The starting design is a nanobody set against a C40 family peptidase from Mycobacteriaceae. The structures and binding effects described here are predictions from evaluating modelled interfaces, not measurements.

Target sequence: MSPMGAVSSLGGSGGDGPLSGDLKSRLDQFVSKTAGVVEYAWGAGHDPSHPGISQGTHDGGGYADQCGDYNKQGVDCSGYTRWALAAITGNDVLGASTSQSQYAGGTAVSSPRAADLAFPPSAFSGSGGPHHVQLYIGNGMIAEAPQSGETVRVRPVTPGTVFRRYLSEAAA

Starting nanobody: DVQLVESGGGLVQPGGSLRLSCAASESITDSNTMAWYRQGPGEQRELVAVILGKDFTIYADSVKGRFTISRDNAKNMVYLLMSNLRPEDTAVYYCNRLAASPWGQGTQVTVSS

Predicted starting complex, target first:
Amino acid sequence: MSPMGAVSSLGGSGGDGPLSGDLKSRLDQFVSKTAGVVEYAWGAGHDPSHPGISQGTHDGGGYADQCGDYNKQGVDCSGYTRWALAAITGNDVLGASTSQSQYAGGTAVSSPRAADLAFPPSAFSGSGGPHHVQLYIGNGMIAEAPQSGETVRVRPVTPGTVFRRYLSEAAA
Amino acid sequence: DVQLVESGGGLVQPGGSLRLSCAASESITDSNTMAWYRQGPGEQRELVAVILGKDFTIYADSVKGRFTISRDNAKNMVYLLMSNLRPEDTAVYYCNRLAASPWGQGTQVTVSS
């Protein structure tokens, strides 16, 4: 038995080529099942043991509390990206992580490919790293859990968006 | 840790069907995303099917239209109904909570004429 490539990744990855057809198909299936359906909920999607929909939490009296997020089942921005990568690969690649942690990991790429994490300029409006993350889904589009009161949605990439790649394709 | 035990594999002819079962040692709920994987001889374990929540399902292209993942939370069971089986479906099949649980021994499926 020969383990194909490195245990979890391949050499030579770094922005070349499209996501494999099968992974892209699974990503499209995931987005089509979640967009317009799954609610944004502050703090949701971060169960340490598994990704996916969970109960929202309190934000200390802010906008999420005003929207009742603590009574919703959903995901927040970084919970959506975590869930997506886990659902299409079968492994919890990102783990329970914040948008800041997701920006700090992976490989920076200048040309995005489907399944890359996307960080729009507006996410950097404060200090301490980005407060938002989106999922690049190809063709200049992202999917995101945007904010309290909304569901997952698909939108064009904002100019100036930067990208982080977590998924290596089989290079063989 | 949730222990997962796979069963229902066997020898079948091409075009045949099998239903695989996955028994969980503890309660599983719709918040647990469950998946089936397979590993052929000399290959890495690959994702086959995912069930998100009650009935949101995602399939690898190679099995889409032929395999159906389902769950019965009251029985702590996840199933994989495989139809129109092909020799390339020969593998050990595993279930898991997106790799968050210890792997079971799997159940062998062999498709041979």

Residues are numbered sequentially along each chain, not by an antibody scheme. The binder's CDR2 lies along a target helix: L52, F56 and I58 together cover the target's R26, Q29, F30 and K33 and reach V37 and W83. In CDR1, S31 and N32 hydrogen-bond to target H50. In CDR3, L98 and A99 rest against target P51, A86, G90 and N91. The framework contributes too, with Y37 and L47 at target G90 and D61 at target D22 and S25.

Each candidate is made from the baseline, the best design so far, and compared with it.

## Candidate 1: F56L/Y59S

In the binder's CDR2, F56 lies against target K33 and V37, while the backbone of Y59 hydrogen-bonds to target Q29. What happens when F56L/Y59S replaces both aromatic rings with smaller side chains?

Result: The candidate is predicted to bind far worse, and no reliable pose emerges. Leucine may cover K33 and V37 less well than a flat ring, but either substitution could be responsible.

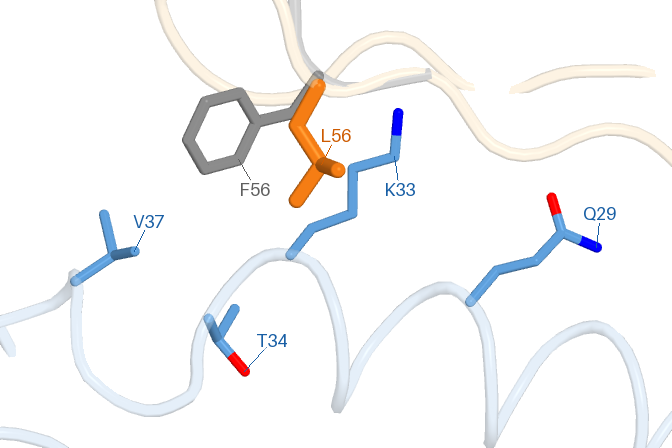
F56L near target Q29, K33, T34 and V37, with the old side chain in gray, the new one in orange and target residues in blue. The close-ups each come from a single predicted structure, whose polar contacts are dashed; the description keeps to bonds found in a majority of the models.

## Candidate 2: S31Y/T57S

Binder S31, in CDR1, makes a backbone hydrogen bond to target H50, and T57, in CDR2, only grazes target Q29 and K33. How does S31Y/T57S fare, adding a ring at one site and removing a methyl group at the other?

Result: It ranks far lower and cannot be placed on the target with confidence. Tyrosine might crowd the CDR1 edge, or serine might loosen the CDR2 strand.

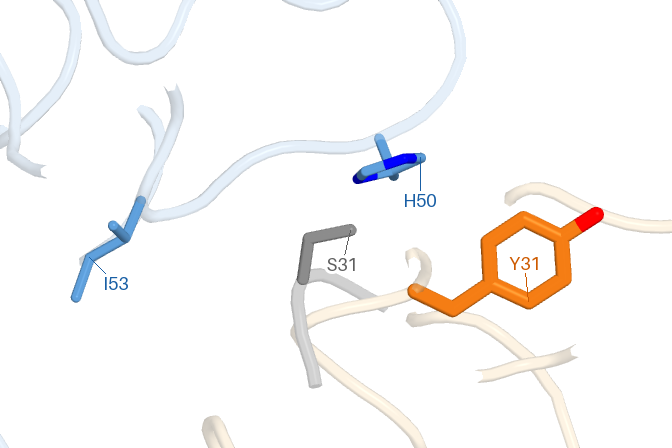
S31Y beside target H50 and I53.

## Candidate 3: S101K

Binder S101, in CDR3, has no lasting contact with the target. Does S101K, which puts a long, positively charged side chain there, matter?

Result: The substitution is expected to enhance affinity, and it joins the baseline. K101 makes no lasting contact either, but nearby A99 now also meets target P51 and D92. The benefit may be indirect, through the way CDR3 settles.

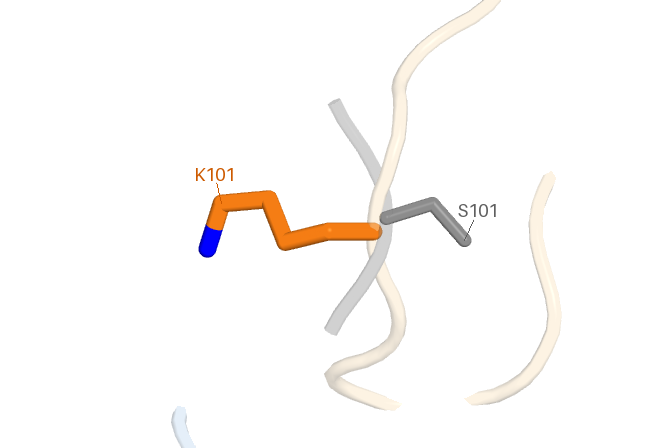
S101K, with no target residue close enough to be drawn.

## Candidate 4: Y59T

Binder Y59 bonds to target Q29 through its backbone. Can Y59T put a small, branched side chain in place of the ring?

Result: The change is computed to be highly unfavorable, leaving no dependable pose. Threonine has the same backbone groups, so the contacts do not explain the loss.

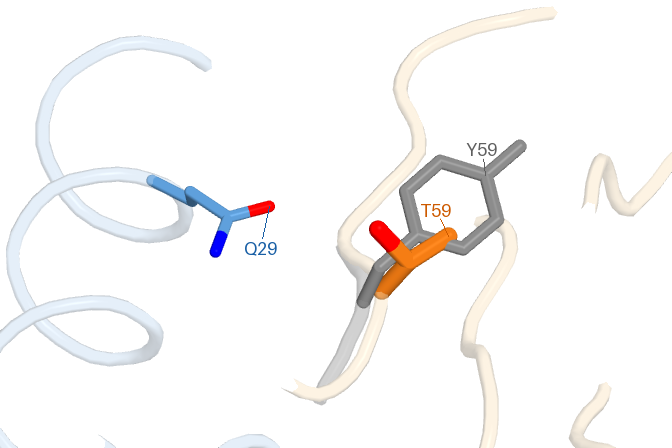
Y59T next to target Q29.

## Candidate 5: L98T

In the current baseline, the binder's CDR3 residue L98 sits against target A86 and A87. What follows from L98T, which makes it shorter and more polar?

Result: Predicted binding is much worse, and the pose becomes uncertain. Two alanines offer a nonpolar surface, which threonine probably covers poorly while bringing a hydroxyl with no obvious partner.

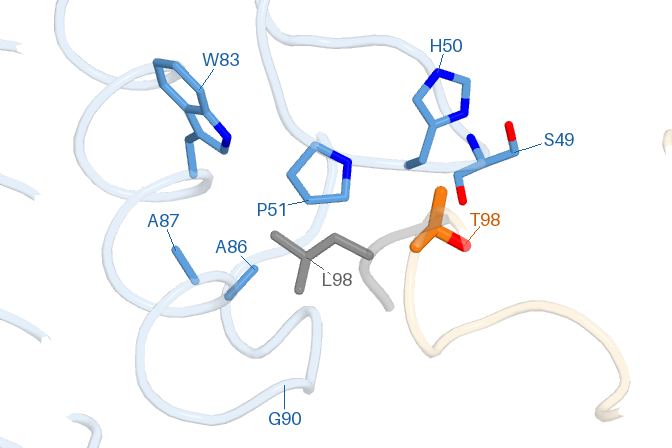
L98T among target P51, W83, A86, A87 and G90.

## Candidate 6: F56Y

The ring of binder F56 rests on target K33 and V37. What does F56Y do by adding a single hydroxyl to it?

Result: It is expected to reduce affinity sharply, and no convincing complex forms in the prediction. The ring may fit too snugly between valine and the lysine's hydrocarbon stem to accommodate an extra polar group.

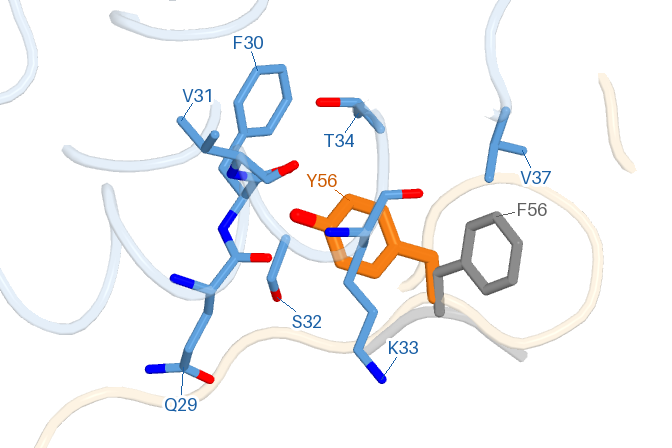
F56Y near target F30, K33, T34 and V37.

## Candidate 7: T57S/Y59H

Binder T57 brushes target Q29 and K33, and Y59 holds Q29 by its backbone. How does CDR2 respond to T57S/Y59H, which trims the first and gives the second a smaller, more polar ring?

Result: The pair ranks far below the baseline, without a trustworthy pose. Neither old side chain makes much contact, so the cause is unclear, though the shape of the strand could be involved.

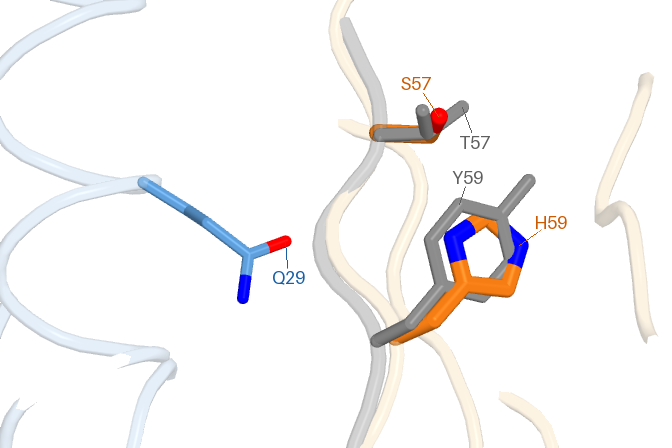
T57S/Y59H beside target Q29.

## Candidate 8: N32D/Y59T

In this baseline, the binder's CDR1 residue N32 no longer has a persistent target contact, while Y59 keeps its backbone bond to target Q29. What comes of N32D/Y59T, a new negative charge combined with threonine at 59?

Result: This candidate is predicted to bind better, and both substitutions are carried forward. D32 finds no stable partner, and T59 only skims target R26 and Q29, so the contacts do not account for the gain. Y59T alone ranks far lower on the same baseline, which shows that N32D makes the difference when threonine is present. Its effect alone is untested.

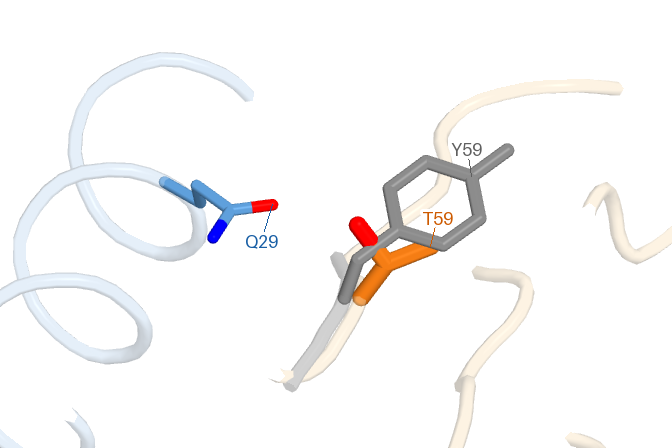
Y59T beside target Q29.

## Candidate 9: I58V/L98I

Binder I58 spans R26, Q29 and F30 on the target helix, and L98 covers target A86 and A87. Both stay hydrophobic in I58V/L98I, so how much do length and branching count?

Result: The combination is computed to be very unfavorable, and its placement is unresolved. Valine has one carbon fewer to lay on the helix, and isoleucine branches closer to the backbone than leucine. Either could spoil a close fit.

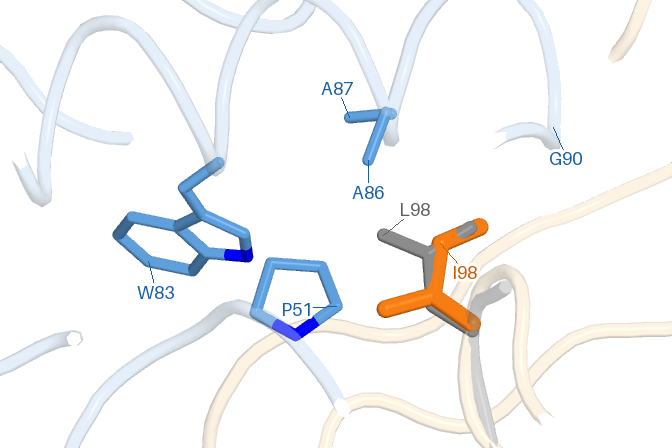
L98I near target P51, W83, A86, A87 and G90.

## Candidate 10: R97G/A99V

In the binder's CDR3, R97 leans on target H50, and A99 nestles against target P51, N91 and D92. What is the effect of R97G/A99V, removing one side chain and enlarging the other?

Result: A large drop in affinity is expected, and the model settles on no clear pose. Glycine gives up the surface that meets H50 and makes the loop more flexible, while valine may be too wide for alanine's place. Their shares cannot be separated.

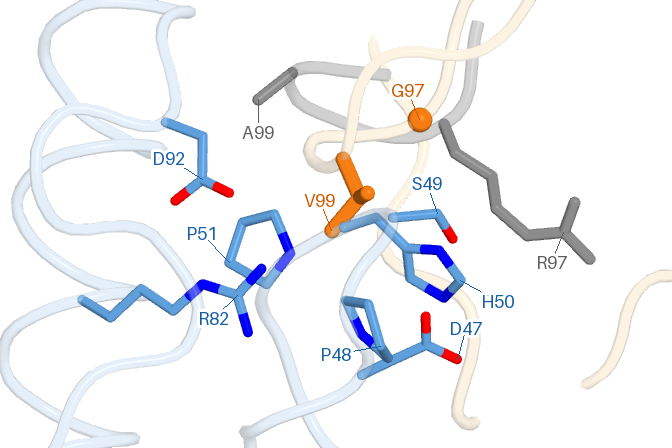
R97G/A99V near target H50, P51 and D92.

## Candidate 11: T59Y/L98F

Binder T59 lightly touches target R26 and Q29, and L98 contacts target A86 and A87. Where does T59Y/L98F rank, restoring the original tyrosine and bringing a ring into CDR3?

Result: It ranks much lower, with no well-defined pose. Phenylalanine may be too bulky against the two alanines, although the return to tyrosine could also contribute.

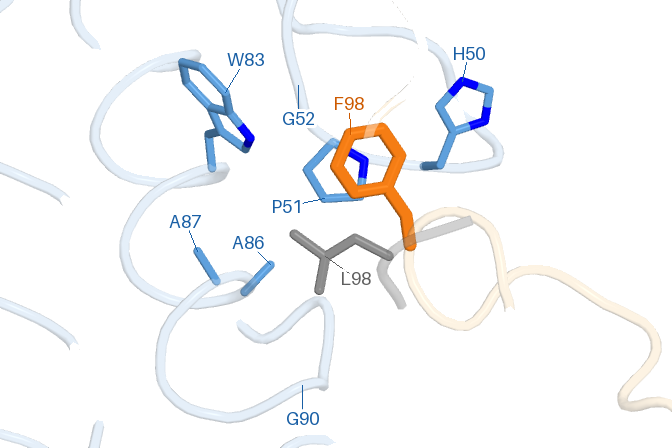
L98F among target H50, P51, W83, A86 and A87.

## Candidate 12: L98I

Binder L98 lies on target A86 and A87. What does L98I do on its own, keeping the same atoms in a different arrangement?

Result: The isomer is predicted to bind far worse. I98 still meets both alanines, but binder L47 loses its contact with target T89. The altered branching may shift how the binder seats, and this substitution could be enough to explain candidate 9.

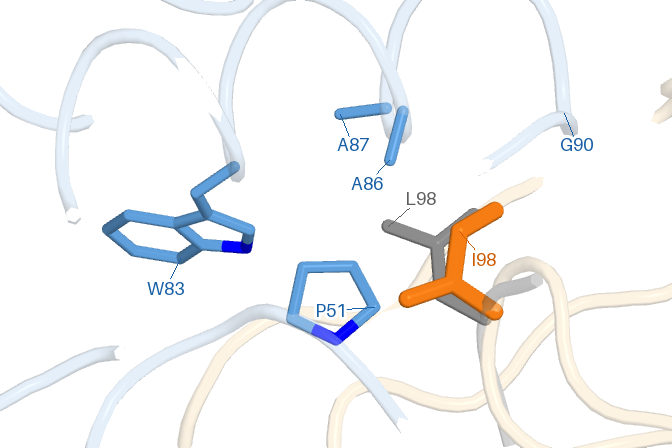
L98I against target A86 and A87, with P51, W83 and G90 nearby.

## Candidate 13: S31I/D32N

Binder S31 now touches target I53 and hydrogen-bonds to target Q73, while D32 has no regular partner. How does S31I/D32N fare, making position 31 hydrophobic and removing the charge at 32?

Result: It is computed to be strongly unfavorable, and no credible pose is found. Isoleucine cannot make serine's side-chain hydrogen bond. Reverting to N32 also recreates the N32 and T59 pairing of candidate 4, so the loss need not come from position 31.

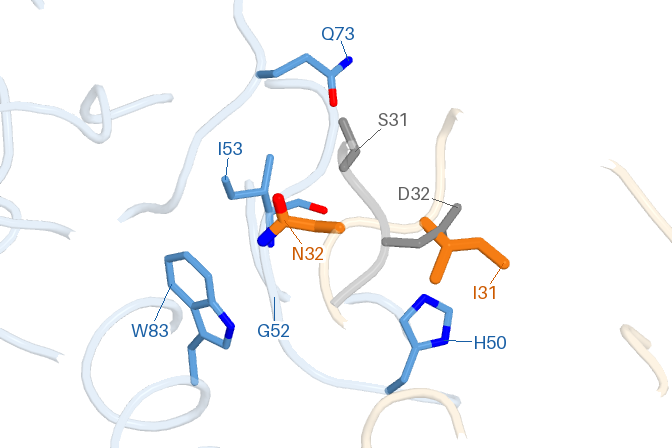
S31I/D32N near target H50, I53, Q73 and W83.

## Candidate 14: S31M/G53I

Binder S31 contacts target I53 and Q73, and the binder's G53, in CDR2, makes no sustained contact. What happens when S31M/G53I installs hydrophobic side chains at both?

Result: The pair is expected to enhance affinity and becomes the baseline. M31 lies against target I53 and Q73, though the hydrogen bond is gone. The binder's new I53 reaches target V37, V38 and I53, and binder K54 gains a contact with V37. Covering this nonpolar patch is a likely source of the gain, but neither substitution is tested alone.

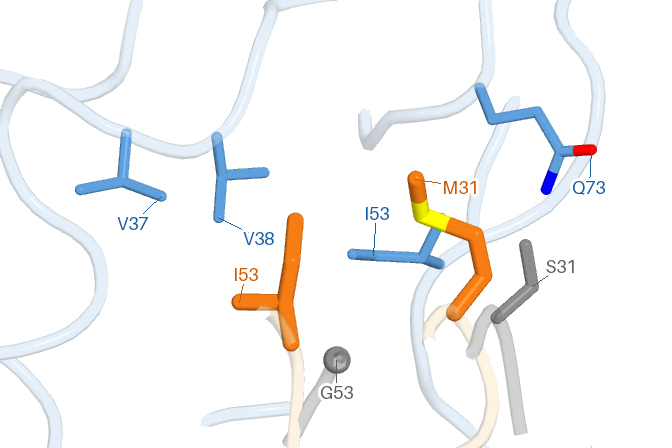
S31M/G53I with target V37, V38, I53 and Q73.

## Candidate 15: T57E/I58E

Binder T57 now makes a backbone hydrogen bond to target K33, and I58 covers target R26, Q29 and F30. What does T57E/I58E bring, placing two negative charges near the target's arginine and lysine?

Result: The candidate ranks far lower. E57 keeps the backbone bond, and E58 meets R26 and Q29 but not F30, with no salt bridge appearing. Binder L52 gains target K33, yet binder L47, I53 and K54 lose target T89, V38 and V37, respectively. Nearby positive charge apparently does not make up for lost hydrophobic packing.

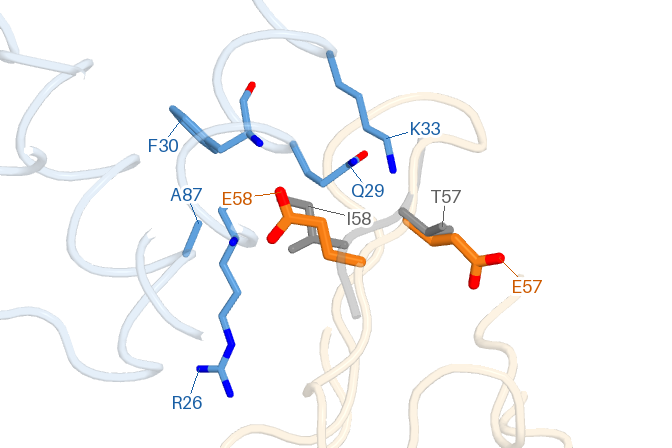
T57E/I58E along target R26, Q29, F30 and K33.

## Candidate 16: T33S/F56Y

Binder T33, in CDR1, hydrogen-bonds to target W83, and F56 rests on target K33 and V37. How does this baseline take T33S/F56Y, which removes a methyl group from one and adds a hydroxyl to the other?

Result: Binding is predicted to be much worse, with no pose that can be relied on. This agrees with F56Y alone in candidate 6, so little can be concluded about T33S.

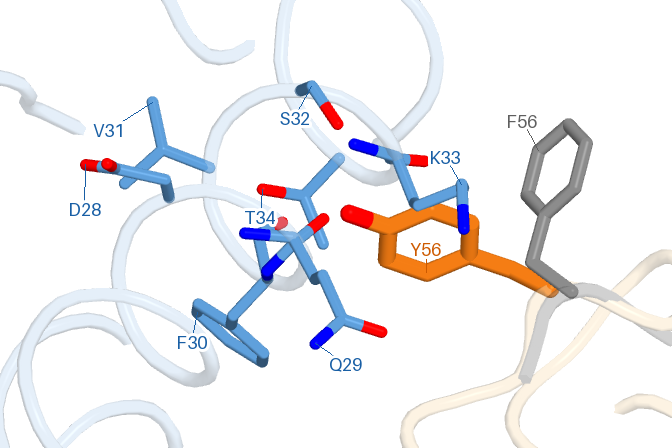
F56Y near target Q29, F30, K33 and T34.

## The design and its target

The best design overall is candidate 14, which carries S31M/N32D/G53I/Y59T/S101K. It ranks far higher than the starting nanobody, and its interface is predicted with confidence.

Final nanobody: DVQLVESGGGLVQPGGSLRLSCAASESITDMDTMAWYRQGPGEQRELVAVILIKDFTITADSVKGRFTISRDNAKNMVYLLMSNLRPEDTAVYYCNRLAAKPWGQGTQVTVSS

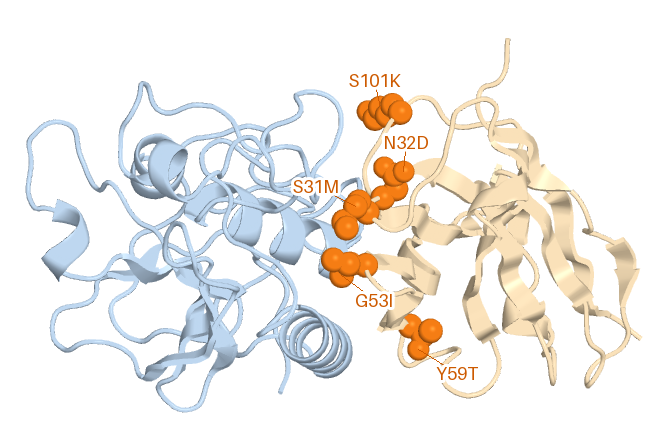
The final complex, with the target in pale blue, the binder in pale orange and the side chains that differ from the start as orange spheres.

The predictions favor closely fitted hydrophobic side chains at the center of this interface. Binder L52, F56 and I58 cover the target helix from R26 to K33, along with V37 and W83, and L98 suits target A86 and A87. The pair M31 and I53 extends the binder's coverage over target V37, V38, I53 and Q73. In CDR3, the long R97 meets target H50, and the small A99 fits against target P51, N91 and D92.

Hydrogen bonds complete the modelled interface: binder T33 to target W83, Y37 to G90, the backbones of T57 and T59 to K33 and Q29, D61 to D22 and S25, and K64 to S25. The predictions also favor K101 and, alongside T59, D32, although neither holds a direct contact.

They disfavor a hydroxyl on the ring at binder position 56, threonine or isoleucine at 98, threonine at 59 with asparagine at 32, and paired glutamates at 57 and 58. Overall, they favor preserving the exact shapes of the central side chains while adding nonpolar contact at the edge.